Student: The target is the minor tail protein from unclassified Caudoviricetes: MMNFHDARALAIANGGPLWAAEGLRGTYYVSPDGYETADVWILVDGAEEYLLGGDEDYVPMDKPVTVVFKRSGELVRISSLEARPLLRDAADVHDPDPTPPA

The starting nanobody is: QVQLVESGGALVQPGGSLRLSCAASGFTFSLRSMRWYRQAPGKEREWVAYISYDGSDTSYEDSVKGRFTISRDDARNTVYLQMNSLKPEDTAVYYCAKFDTDRGFIVYDSWGQGTQVTVSS

In silico complex, binder last:
């Protein structure tokens, strides 16, 4: 089973080039804090300027939610509508390897 | 509305002990991880301790390892910080905090007034 640290690393490696290729504003960032269900990790990703700095100008329209399956390690991006039932009952998770949260 | 209320701070001598409490309301406490921060006069607020939602994982800033213990009581919606072997450098206002991502992005919650811990001979 893939742990949250490795899931976060996968998201960084996958999402950074995609973010740049799509010309999206800001620096791609994956938070060390996210969510889990029984089957998936749910990552909090996007522009650092928004996620850490609060600058709403860096929020892309309809940004998909990044999800990693614990068993397979498959990374998918789903709509916020599809993510809503997952997030409702998801618990907080933290990557123990990153710098402490601010 | 999320509310976090710290208590238990006091004046103590070096080597003493205190237990801080943080009463939480306005969110589903049992699904959320919790943290303690502190801010000494003239310094930036710094992270002190972390506890996962189910209490199975804890971590500490290096200067407090072995002296401080974070714990939680989900029945009382309360997180605790047991502080032993207190040193003058532990003098600070202590705050609890939660990470908020309910809206799909990181939101830094407002913290309460904090609780003052003073370690002085």
């Amino acid at each position: 089973m893939m742990n949250f640290h490795d899931a976060r690393a996968l998201a960084i490696a996958n999402g950074g080039p995609l973010w740049a290729a799509e010309g999206l504003r800001g620096t791609y960032y994956v938070s060390p804090d996210g969510y889990e269900t029984a089957d998936v990790w749910i990552l909090v990703d996007g522009a650092e300027e928004y996620l850490l700095g609060g600058d709403e100008d860096y929020v892309p329209m309809d940004k998909p939610v990044t999800v990693v399956f614990k068993r397979s390690g498959e990374l998918v991006r789903i709509s916020s509508l599809e993510a809503r039932p997952l997030l409702r009952d998801a618990a907080d998770v933290h990557d123990p390897d990153p710098t402490p949260p601010a | 509305q999320v509310q976090l209320v710290e208590s238990g701070g006091a004046l103590v001598q070096p080597g003493g002990s205190l237990r801080l409490s943080c009463a939480a309301s306005g969110f589903t406490f049992s699904l959320r991880s919790m943290r303690w921060y502190r801010q000494a006069p003239g310094k930036e607020r710094e992270w002190v301790a972390y506890i996962s939602y189910d209490g199975s994982d804890t971590s500490y800033e290096d200067s407090v390892k072995g002296r401080f213990t974070i714990s939680r009581d989900d029945a009382r919606n309360t997180v605790y910080l047991q502080m032993n072997s207190l040193k003058p450098e532990d003098t600070a206002v202590y705050y609890c905090a939660k990470f908020d991502t309910d809206r799909g992005f990181i939101v830094y919650d407002s913290w309460g007034q904090g609780t003052q811990v003073t370690v002085s001979s």

Tutor: Every structure and effect on binding here is a computational prediction, not a measurement.

Student: Numbering sequentially along each chain, the first step changes the binder's Y to F at position 53 and T to V at position 101. What happens?

Tutor: In CDR2, Y53 rests on target A91. In CDR3, T101 touches target V44 and Y35, hydrogen-bonding to the latter. The pair is predicted to weaken binding, and no reliable pose emerges. Each mutation removes a hydroxyl, but their effects cannot be separated.

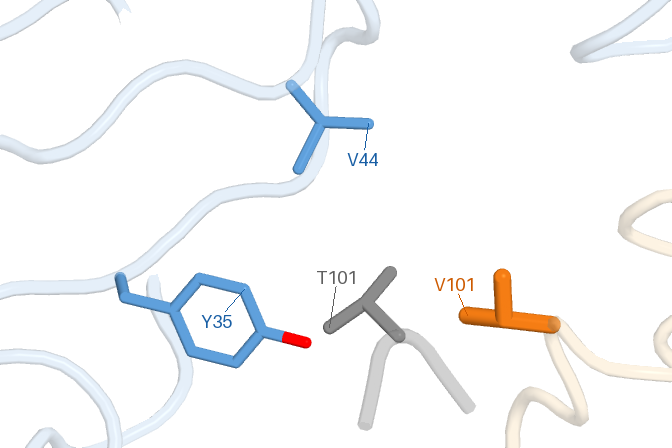
T to V at position 101 on the earlier pose, with the old side chain gray, the new orange, and target Y35 and V44 blue. Throughout, dashed lines are the polar contacts of just the one model drawn; only those that persist from model to model count as bonds in the text.

Student: What about F to L at position 99 with T to L at position 101?

Tutor: F99, in CDR3, lies against target D33, while T101 bonds to target Y35. The modelled interface deteriorates. L99 still meets D33, and L101 touches target G34 and Y35, keeping only the backbone hydrogen bond. Losing the other bond or the aromatic ring may be responsible.

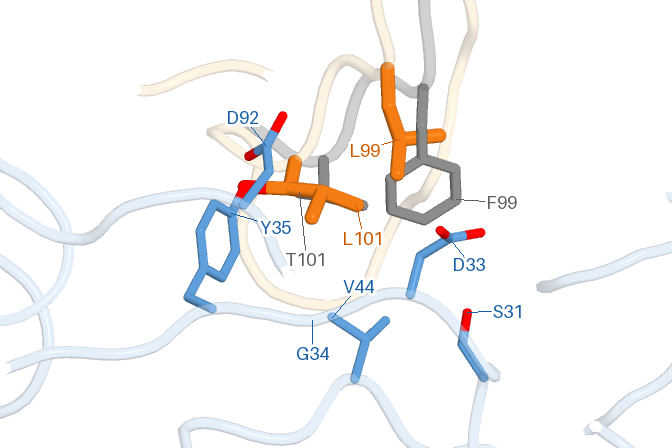
F to L at position 99 and T to L at position 101, near target D33 and Y35.

Student: And Y to V at position 53 alone?

Tutor: That replaces the ring covering target A91 and is strongly disfavored by the calculation. The binder has no dependable placement, perhaps because valine is too short to supply that packing.

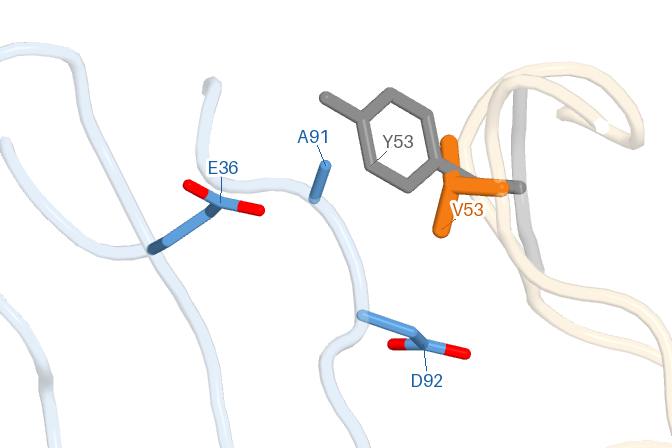
Y to V at position 53 on the earlier pose, near target A91.

Student: How does S to G at position 33 fare?

Tutor: S33, in CDR1, makes a backbone hydrogen bond to target D92. The mutation is predicted to weaken binding greatly, leaving the pose uncertain. Glycine can make backbone bonds too, so its added flexibility may be the problem.

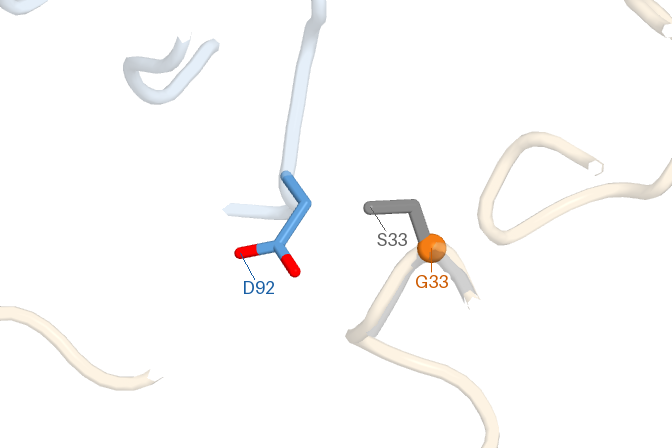
S to G at position 33 on the earlier pose, beside target D92.

Student: What of L to P at position 31 with F to Y at position 99?

Tutor: L31, in CDR1, touches target D89 and A91 and pairs backbones with target D92. F99 meets target D33. The modelled interface deteriorates sharply, with no trustworthy pose. Proline lacks an amide hydrogen and could disrupt the pairing, though the tyrosine may also contribute.

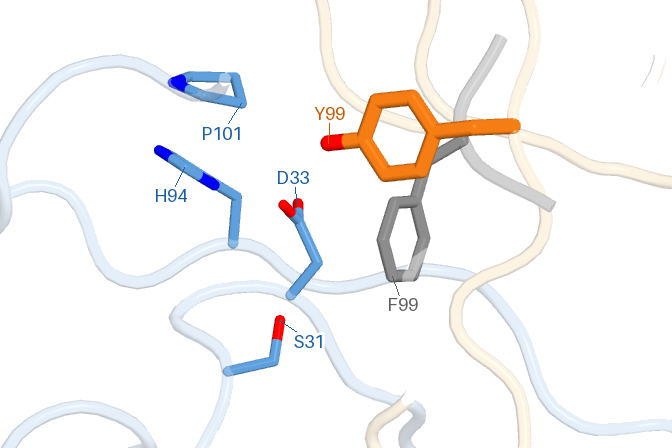
F to Y at position 99 on the earlier pose, near target D33 and H94.

Student: And F to H at position 99 with F to W at position 105?

Tutor: These CDR3 phenylalanines contact target D33 and Y50, respectively. The step is favored by the calculation, so this variant replaces the start as the working design. H99 grazes target Y35, and W105 lies against target V59 and K63. Binder V107 gains packing and a backbone hydrogen bond with target Y50, while T101 loses a hydrogen bond to Y35. The loop seems to settle differently as a whole.

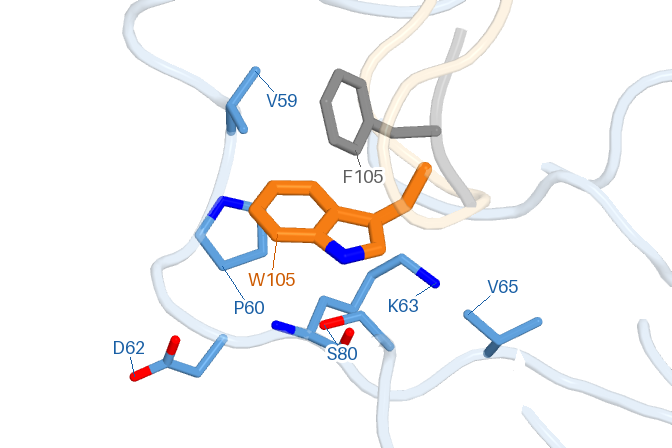
F to W at position 105, with the old binder laid onto the new pose, near target V59 and K63.

Student: From there, what about W to V at position 105 and V to F at position 107?

Tutor: W105 contacts target V59 and K63, and V107 contacts target Y50 and L51. The pair is heavily disfavored by the calculation, and its contacts are unreliable. Shrinking one side chain while enlarging the other may spoil the loop's fit.

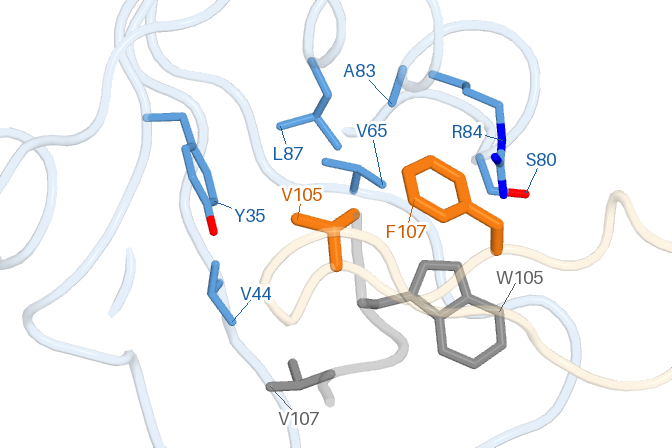
W to V at position 105 and V to F at position 107, near target V44, V65 and L87.

Student: Suppose the binder takes L to I at position 31 and R to K at position 32?

Tutor: L31 lies along target D89 to D92. R32 forms a salt bridge with D92 and hydrogen-bonds to the backbone of target A90. These mutations are predicted to weaken binding severely, with no credible pose. Lysine keeps the charge but lacks arginine's branched hydrogen-bonding group, and isoleucine crowds the backbone more than leucine. Either could matter.

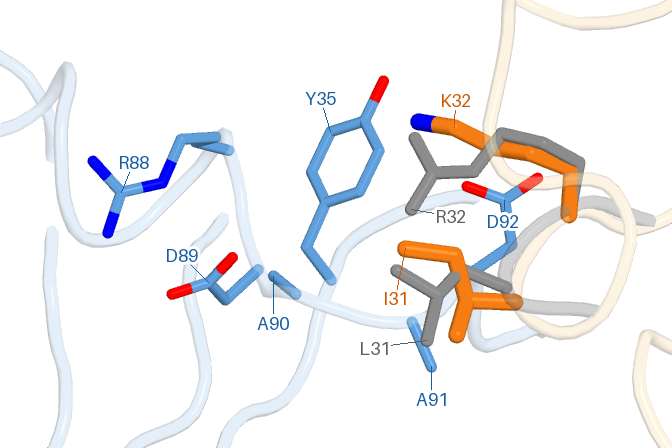
L to I at position 31 and R to K at position 32 on the earlier pose, near target A90 and D92.

Student: What does H to F at position 99 do?

Tutor: H99 only brushes target Y35. With phenylalanine restored, the modelled interface deteriorates greatly and the pose becomes uncertain. Histidine evidently matters in this design, although that slight contact does not explain why.

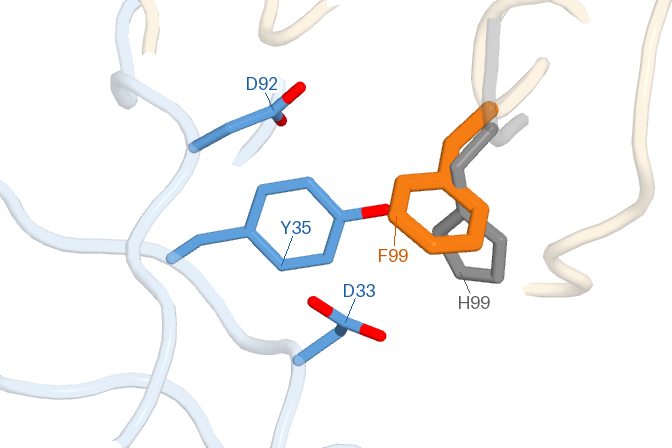
H to F at position 99 on the earlier pose, near target D33 and Y35.

Student: And W to D at position 105?

Tutor: Removing the ring that meets target V59 and K63 is disfavored by the calculation. D105 only skims target V44, Y50 and L51, and binder V107 loses its backbone bond to Y50. A small, charged group probably suits these hydrophobic neighbors poorly.

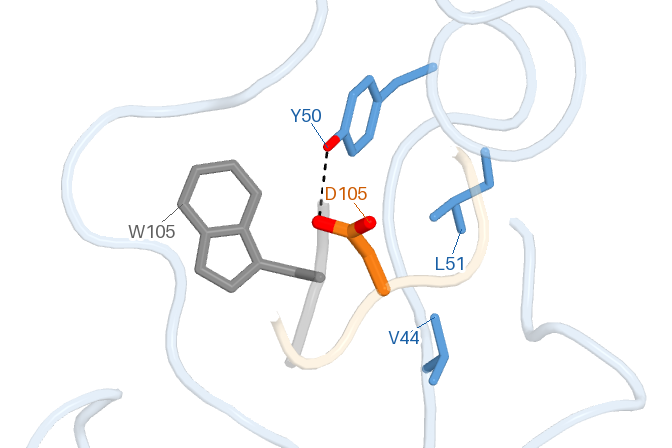
W to D at position 105, with the old binder laid onto the new pose, near target V44, Y50 and L51.

Student: How about T to V at position 101 with R to E at position 103?

Tutor: T101 now rests on target Y35, and R103, also in CDR3, on target S80. This step is predicted to strengthen binding, and both mutations are kept. V101 still meets Y35, while E103 makes a backbone hydrogen bond to S80 and a salt bridge with target R84. Reversing the charge beside an arginine plausibly helps, but neither mutation is tested alone.

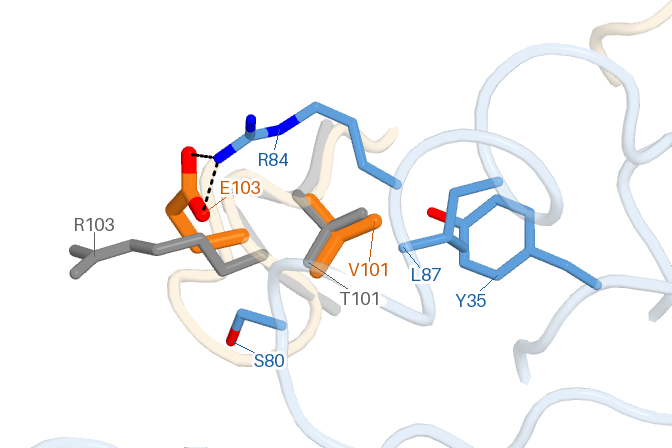
T to V at position 101 and R to E at position 103, near target Y35, S80 and R84.

Student: What follows from L to Y at position 31 and E to Y at position 103?

Tutor: L31 touches target D89 and A91 and bonds to D92, while E103 engages target S80 and R84. The modelled interface deteriorates badly, leaving no reliable pose. Tyrosine cannot keep the salt bridge at 103 and may be too bulky at 31.

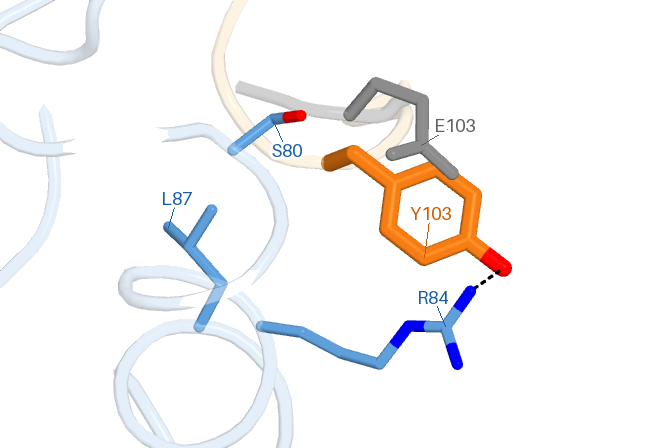
E to Y at position 103, near target S80, R84 and L87.

Student: And W to F at position 105?

Tutor: W105 still sits against target V59 and K63. Returning to phenylalanine is favored by the calculation and carried forward. F105 now nestles among target I42, V65 and L87, a hydrophobic patch that the smaller ring may fit better. Binder I106 picks up target Y50 and V59, and V107 shifts its packing from Y50 to target V44. V101 loses its contact with target Y35, and E103 its bond to target S80.

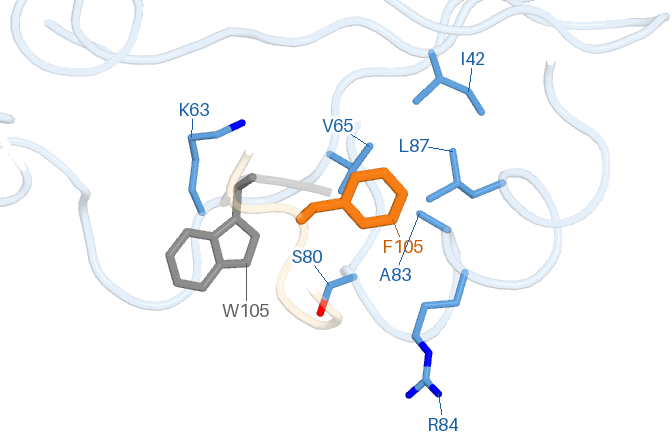
W to F at position 105, near target I42, V65 and L87.

Student: What about V to P at position 107?

Tutor: V107 touches target V44 and makes a backbone hydrogen bond to target Y50. The modelled interface improves, so proline joins the working design. P107 keeps both interactions and adds packing against target Y50 and L51, while binder V101 regains target Y35. The rigid ring may hold CDR3 in a suitable shape.

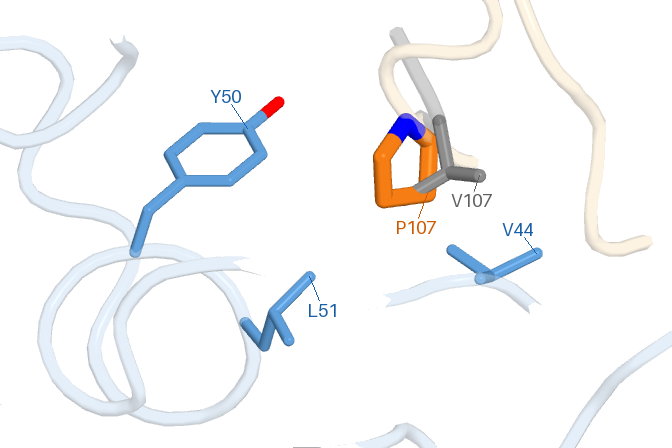
V to P at position 107, near target V44, Y50 and L51.

Student: How does I to W at position 106 fare?

Tutor: I106 lies against target Y50 and V59. The mutation is predicted to weaken binding. W106 keeps those neighbors and adds target P60 and K63, but binder P107 loses its packing on Y50. The extra bulk may displace a more useful contact.

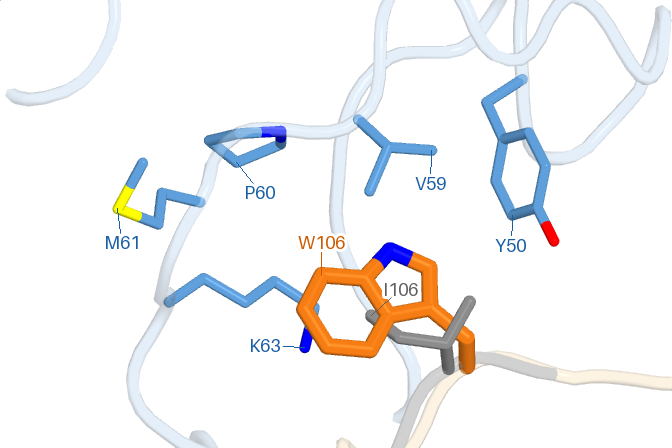
I to W at position 106, near target Y50, V59, P60 and K63.

Student: And H to D at position 99?

Tutor: In the working design, H99 touches and hydrogen-bonds to target D33. Aspartate is strongly disfavored by the calculation, and the binder cannot be placed reliably. Repulsion between two carboxylates is a likely cause.

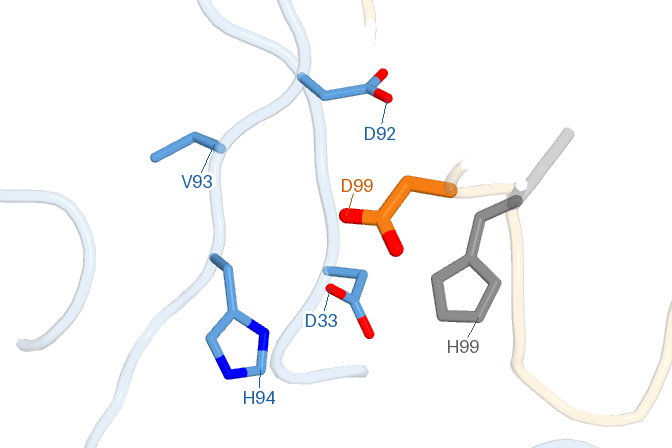
H to D at position 99 on the earlier pose, near target D33 and D92.

Student: What does I to R at position 106 do?

Tutor: It replaces the side chain resting on target Y50 and V59, and the modelled interface deteriorates. R106 retains only Y50. Since tryptophan is also disfavored, this spot seems to prefer a compact hydrophobic residue.

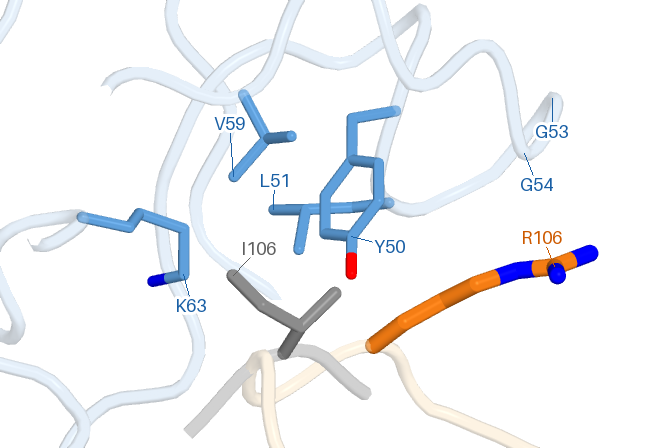
I to R at position 106, near target Y50 and V59.

Student: Which design ranks highest overall?

Tutor: The one carrying H99, V101, E103 and P107, which together are predicted to strengthen binding greatly over the start, with a confidently modelled interface. Its sequence is: QVQLVESGGALVQPGGSLRLSCAASGFTFSLRSMRWYRQAPGKEREWVAYISYDGSDTSYEDSVKGRFTISRDDARNTVYLQMNSLKPEDTAVYYCAKHDVDEGFIPYDSWGQGTQVTVSS

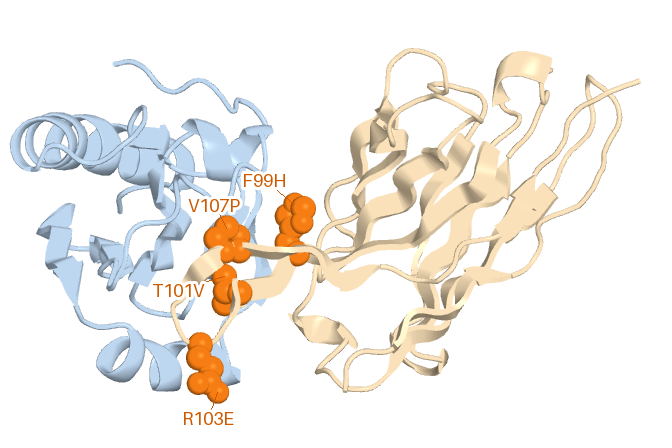
The whole final complex, with the target pale blue, the binder pale orange, and side chains that differ from the start as orange spheres.

Student: So what does this target want from a binder?

Tutor: The predictions favor keeping binder L31, R32 and S33 along target D89 to D92, where they supply backbone hydrogen bonds and a salt bridge, with aromatic Y53 over target A91. Beside target D33, which also forms a salt bridge with binder R35, they favor a hydrogen-bonding histidine at 99.

Further along CDR3, they favor well-fitted hydrophobic side chains: F105 against target I42, V65 and L87, I106 against target Y50 and V59, and P107 against target V44, Y50 and L51. V101 and E103 are favored as a pair, though E103's salt bridge is not among the final contacts.

They disfavor glycine at 33, valine at 53, phenylalanine or aspartate at 99, aspartate at 105, and tryptophan or arginine at 106. Every step altering L31 is also disfavored, although each includes a second mutation.